# Reading a nanobody interface with a thioredoxin-like protein

The starting design was a nanobody directed at a thioredoxin-like fold domain-containing protein from Bacillota.

Target sequence: MNIKILGSQCAVSNYYQETVEKIAQSLNLTYTIEKIEDDEQLRRYAVYIGCLIGYCPGCNYVPRDSSADKYTPALVINGELKLHSCFPSDEIFIKLLSEYL

Starting nanobody: QVQLQESGGGLVQPGGSLTLSCAASGYTDSILFYGWFRQAPGKENEGVAAIINADGSATYADSVKGRFTISRDNAKDTVYLRMNSLKPEDTAIYYCASILKALTYEPSPSYWGQGTQVTVSS

The structures were computed rather than measured, so every binding effect is a prediction. Numbering is sequential along each chain, not by an antibody scheme.

The nanobody sat across target helices and loops. Its CDR1 and CDR2 covered Ala11, Val12 and Tyr15, while its framework met Ile53 and Tyr55. CDR3 reached from the target's Leu52 and Ile53 to Phe87, Ser89 and Ile92. This design was the first lead.

## Mutant 1: A102V and L103I

In CDR3, Ala102 made backbone hydrogen bonds with the target's Phe87 and Ser89, and Leu103 grazed Ile92. The takeaway for this pair: predicted binding held steady, and the lead stayed.

Val102 kept those bonds and added contact with Cys86 and Pro88, while Ile103 remained peripheral. Extra contact did not guarantee a gain.

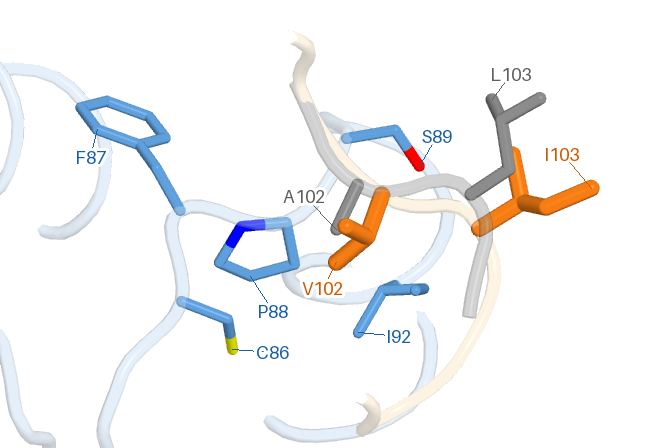
A102V and L103I beside target Cys86 to Ser89 and Ile92, with old side chains gray, new ones orange and target residues blue. The close-ups each come from a single predicted structure, whose polar contacts are dashed; a bond that most other predictions lack is treated as absent in the text.

## Mutant 2: L32R and D55N

CDR1's Leu32 rested against the target's Tyr15 and Phe87, and CDR2's Asp55 lay near the like-charged Glu18. This variant was dropped, as it was predicted to bind worse.

No reliable placement emerged. Arginine may suit an aromatic patch poorly, but either mutation could have been responsible.

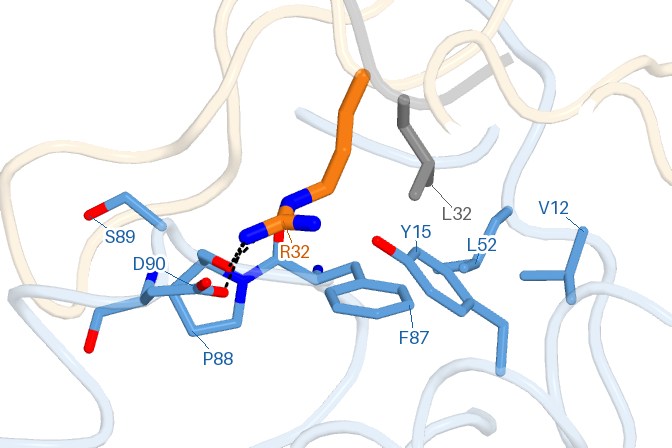
L32R near target Tyr15 and Phe87.

## Mutant 3: L32Y and Y105W

Leu32 touched the target's Tyr15 and Phe87, while CDR3's Tyr105 touched Leu83 and Ile92. With both enlarged, the binder was predicted to grip worse and was set aside.

Its position was uncertain, so crowding at either site was only a possible explanation.

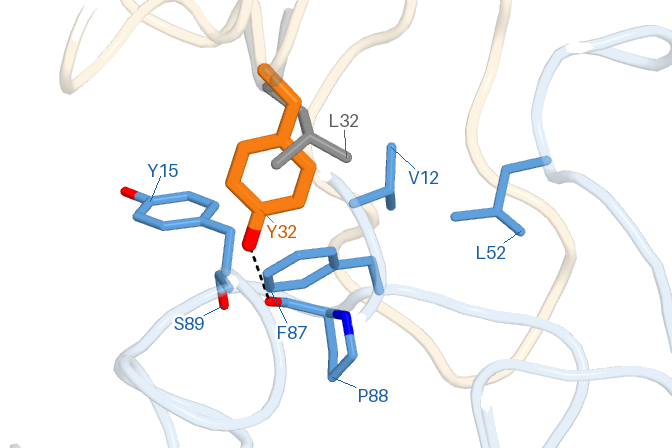
L32Y near target Tyr15 and Phe87.

## Mutant 4: T104Y

CDR3's Thr104 only brushed the target's Ile92. The takeaway for T104Y: modelled binding was about the same, leaving the lead unchanged.

Tyrosine also just brushed Ile92, suggesting that the ring found little to cover.

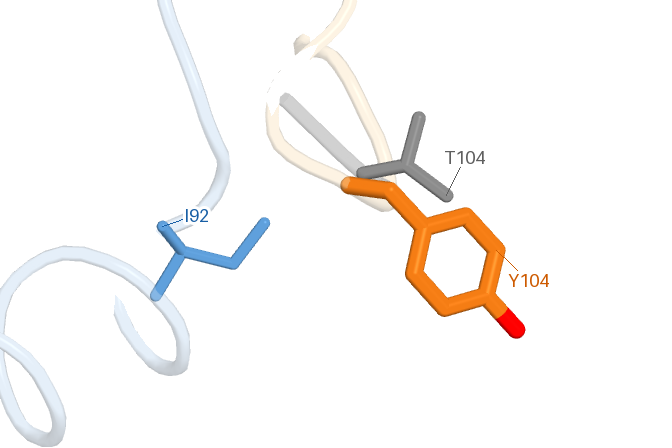
T104Y beside target Ile92.

## Mutant 5: A54L and K101M

CDR2's Ala54 touched the target's Tyr15. CDR3's Lys101 lay against Phe87 and Ser89 and formed a salt bridge with Asp90. The variant was discarded for weaker predicted binding.

It had no dependable pose. Methionine cannot form that bridge and leucine needs more room, but these effects were not separated.

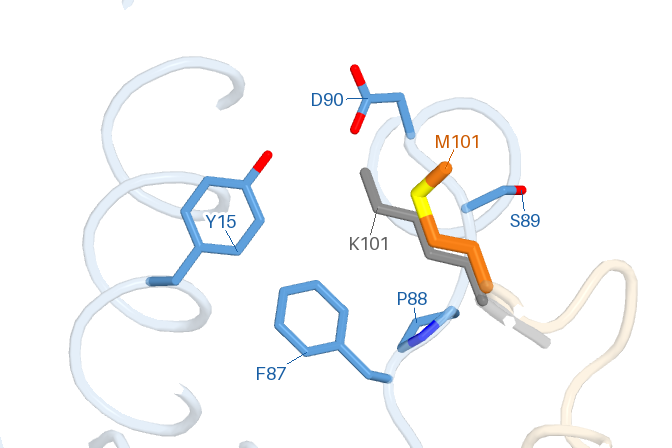
K101M near target Phe87, Ser89 and Asp90.

## Mutant 6: L32I

Leu32 lay against the target's Tyr15 and Phe87. With L32I, the expected grip was about the same, and the lead stood.

Isoleucine reached both rings too, so this patch apparently tolerated different branching in a hydrocarbon side chain of equal size.

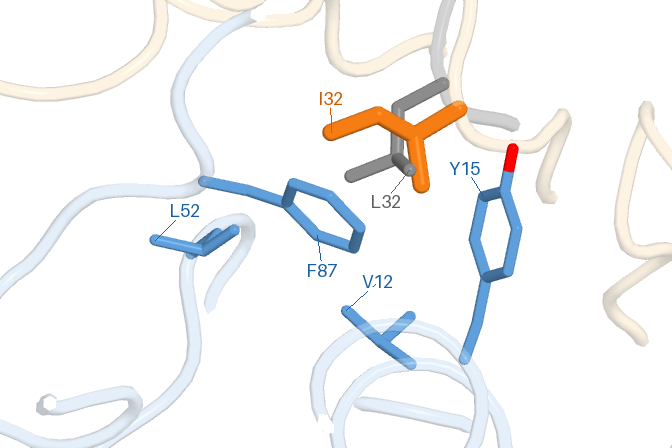
L32I beside target Tyr15 and Phe87.

## Mutant 7: K101Q and A102Y

Lys101 paired with the target's Asp90, and Ala102 bonded to the backbone of Phe87 and Ser89. The takeaway here: predicted binding deteriorated, and neither mutation was kept.

The complex could not be modelled with confidence. Lost charge or added bulk beside the backbone pairing might have contributed.

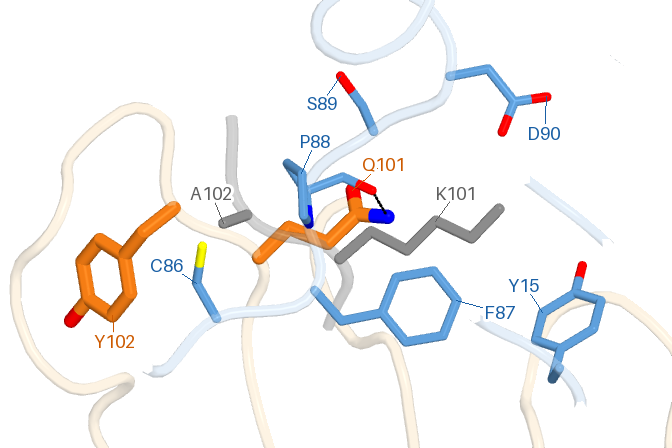
K101Q and A102Y near target Cys86 to Asp90.

## Mutant 8: I99K

CDR3's Ile99 sat against the target's Leu52 and Ile53. The I99K variant was a keeper, predicted to bind far better, and became the current lead.

Lys99 retained contact with Leu52 as the pose shifted. The binder's Thr59 gained a hydrogen bond to the Pro57 backbone and Lys101 gained one to Tyr15, while Ala102 lost its bond to Ser89. Lysine formed no salt bridge, so the benefit probably came from reseating the whole binder.

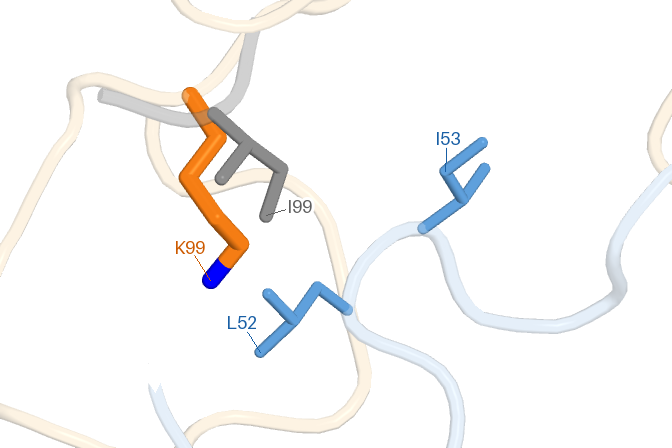
I99K beside target Leu52 and Ile53.

## Mutant 9: Y105G and P109E

Tyr105 now hydrogen-bonded to the target's Cys51 backbone and lay against Leu52, Tyr71 and Ser85. CDR3's Pro109 skimmed Leu52 and Ile53. With both replaced, the predicted grip was far worse, so the lead stayed.

Neither new residue held a stable contact. Removing the ring and putting charge near hydrophobic residues were both plausible costs.

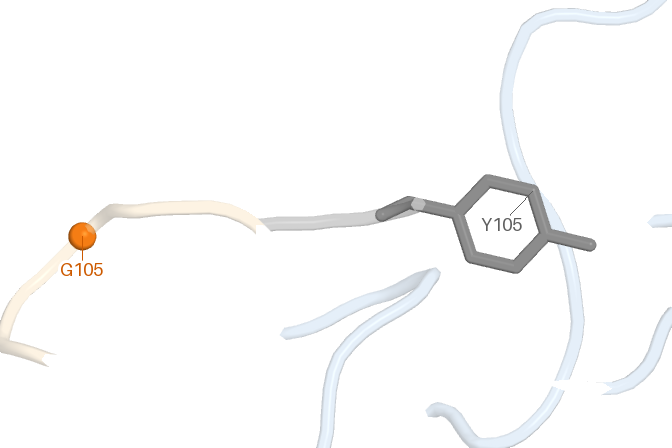
Y105G, with the earlier binder overlaid on the mutant's pose.

## Mutant 10: K101Y

Lys101 touched the target's Tyr15, Phe87, Pro88 and Ser89, hydrogen-bonding to Tyr15 and pairing with Asp90. The takeaway for K101Y: predicted binding improved, and it joined I99K in the current lead.

Tyrosine kept all but the salt bridge, and Tyr105 gained a backbone bond with Ser85. A broad ring probably suited this aromatic and proline surface well enough to outweigh the lost charge.

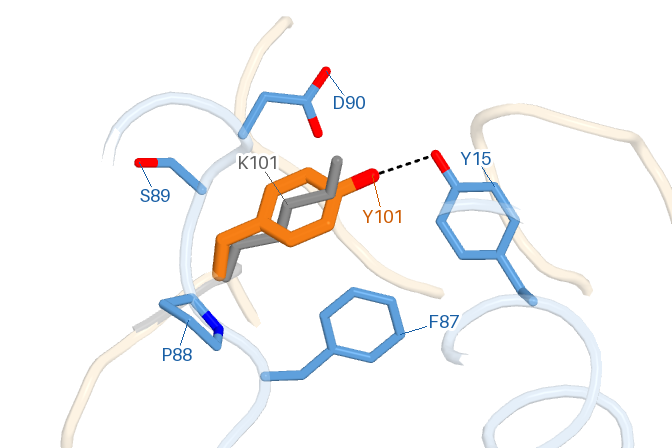
K101Y among target Tyr15 and Phe87 to Asp90.

## Mutant 11: Y105F

Tyr105 hydrogen-bonded to the target's Cys51 backbone and contacted Leu52, Tyr71 and Ser85. The Y105F variant was dropped, with worse predicted binding.

Phenylalanine preserved the packing but lost the Cys51 bond. Because it lacks only the hydroxyl, that group likely helped anchor the loop.

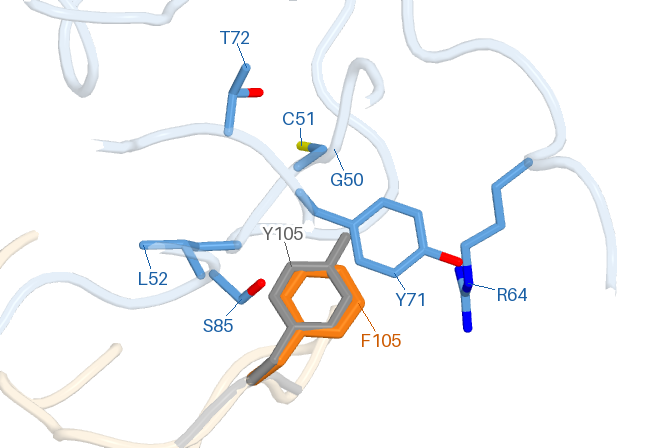
Y105F near target Cys51, Leu52, Tyr71 and Ser85.

## Mutant 12: F33W and S57V

CDR1's Phe33 leaned on the target's Leu52 and Ile53, and CDR2's Ser57 grazed Ala11. With these mutations, the binder was predicted to grip better, and both entered the current lead.

Trp33 spanned Ile53, Cys56 and Pro57, and the binder's Ala50 regained contact with Pro57. Val57 still only grazed Ala11. The larger ring was a plausible contributor, though neither mutation was tested alone.

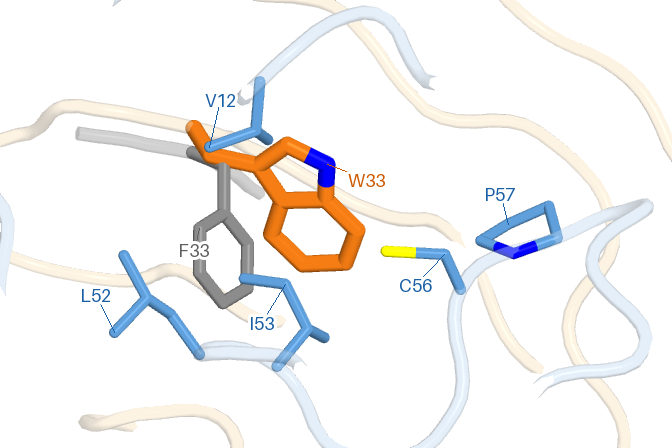
F33W near target Leu52, Ile53, Cys56 and Pro57.

## Mutant 13: P109E

Pro109 now nestled against the target's Ile53 and Tyr55. The takeaway for P109E alone: predicted binding deteriorated sharply, and proline stayed.

Glutamate found no lasting partner. The pose shifted, Trp33 left Cys56 and Pro57, and Lys99 lost a hydrogen bond to the Leu52 backbone. A flexible, charged residue probably could not replace a rigid, nonpolar one here.

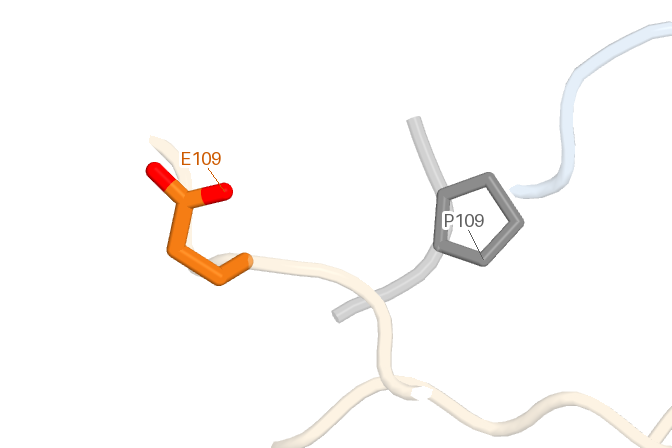
P109E, with the earlier binder overlaid on the mutant's pose.

## Mutant 14: P107L

CDR3's Pro107 lightly touched the target's Cys51 to Gly54. The P107L variant was rejected, as its predicted binding was far worse.

Leucine contacted Gly54, but Trp33 lost Cys56 and Pro57, and Ala50 lost Pro57. Proline may have mattered more for shaping CDR3 than for touching the target.

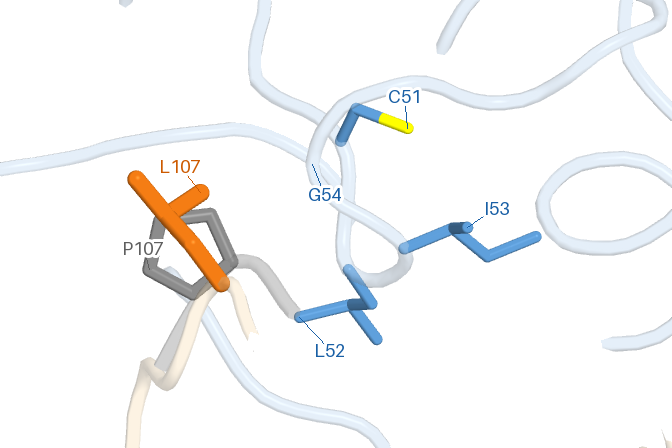
P107L beside target Cys51 to Gly54.

## Mutant 15: E106P and P107R

CDR3's Glu106 brushed the target's Leu52, and Pro107 skirted Cys51 to Gly54. With this pair, the modelled grip was far worse, and the lead remained.

Pro106 stayed marginal, while Arg107 hydrogen-bonded to Ser66 and met Tyr71. However, Tyr105 lost Cys51 and Trp33 lost Pro57. Moving the proline perhaps distorted the loop, although the mutations' shares were unresolved.

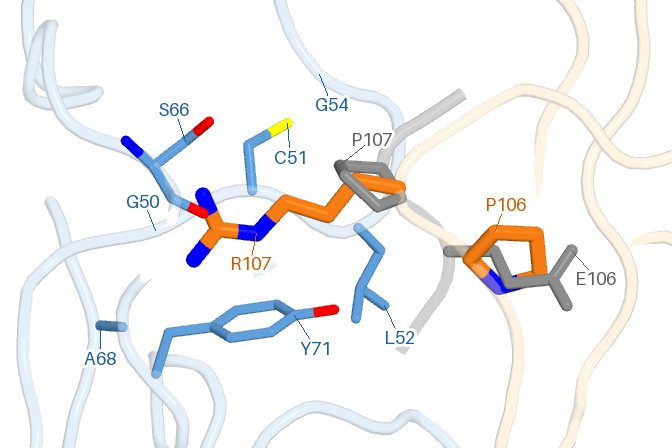
E106P and P107R near target Cys51, Leu52, Ser66 and Tyr71.

## Mutant 16: W33Y and Y101N

Trp33 covered the target's Ile53, Cys56 and Pro57, while Tyr101 covered Tyr15 and Phe87 to Ser89. The takeaway for the pair: predicted binding weakened, so neither was carried forward.

Tyr33 bonded to the Leu52 backbone but missed Cys56 and Pro57. Asn101 bonded to the Phe87 and Pro88 backbone but missed Tyr15. The new hydrogen bonds apparently did not repay the lost packing.

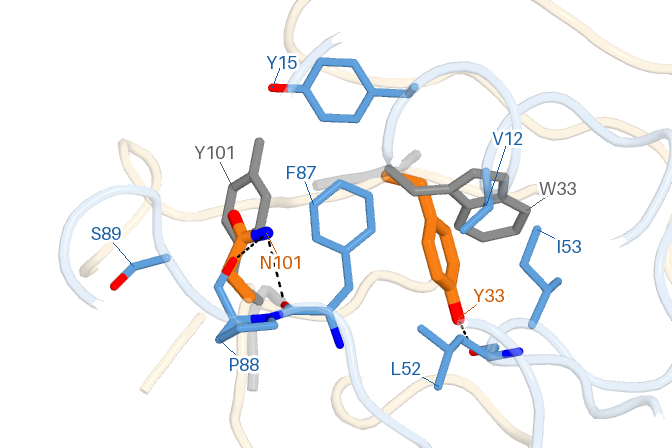
W33Y and Y101N near target Tyr15, Leu52, Ile53 and Phe87 to Ser89.

## Mutant 17: A54V

Ala54 touched the target's Tyr15. The A54V variant brought no predicted gain or loss, and alanine stayed.

Valine met the same ring without finding another partner, suggesting some spare room but little reward for filling it.

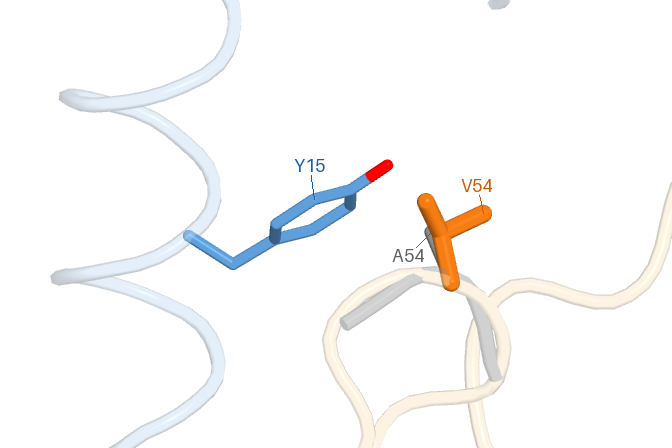
A54V beside target Tyr15.

## Mutant 18: D55G

Asp55 sat near the target's Glu18, another negative charge. With D55G, the binder was predicted to grip far worse, and the mutation was not kept.

Glycine made no consistent contact, Trp33 lost Cys56 and Pro57, and Lys99 lost Ile53. Local contacts did not explain this, since removing repulsion would ordinarily help. Aspartate may have supported the shape of CDR2.

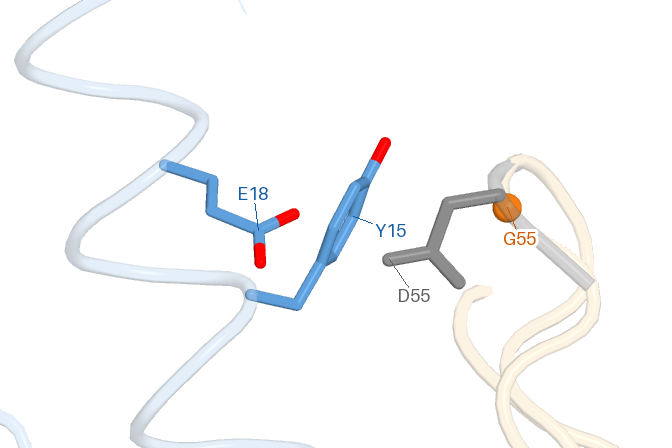
D55G near target Tyr15 and Glu18.

## What the target wants from a binder

The best design was mutant 12, carrying F33W, S57V, I99K and K101Y. It had a confidently modelled interface and was predicted to bind far better than the start.

Final nanobody: QVQLQESGGGLVQPGGSLTLSCAASGYTDSILWYGWFRQAPGKENEGVAAIINADGVATYADSVKGRFTISRDNAKDTVYLRMNSLKPEDTAIYYCASKLYALTYEPSPSYWGQGTQVTVSS

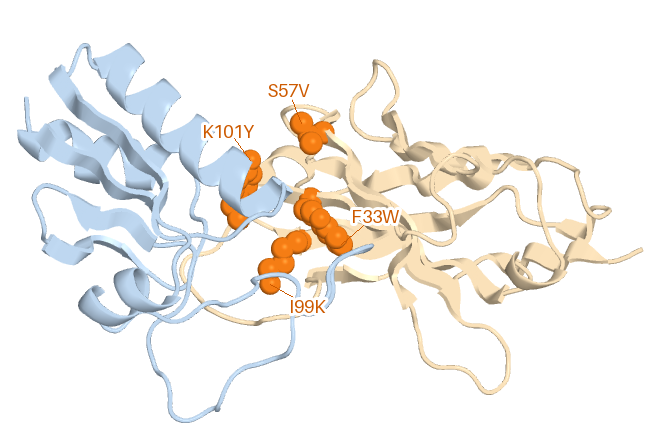
The final complex, with the target pale blue, the binder pale orange and side chains that differ from the start as orange spheres.

The predictions favored covering two target surfaces. Around Tyr15 and Phe87, they favored tyrosine at binder position 101, with leucine or isoleucine at 32 and alanine or valine at 54. Along the Cys51 to Pro57 loop, they favored lysine at 99, apparently for the pose it allowed, and tyrosine at 105, with its hydroxyl available to the Cys51 backbone. Trp33 reached the far end of that loop, though its benefit was seen only together with Val57.

The predictions also favored keeping Pro107, Pro109 and Asp55, which may hold the binder's loops in shape. The changes to avoid were glutamate at 109, glycine at 55, replacing Pro107, and trading broad aromatic packing for scattered hydrogen bonds.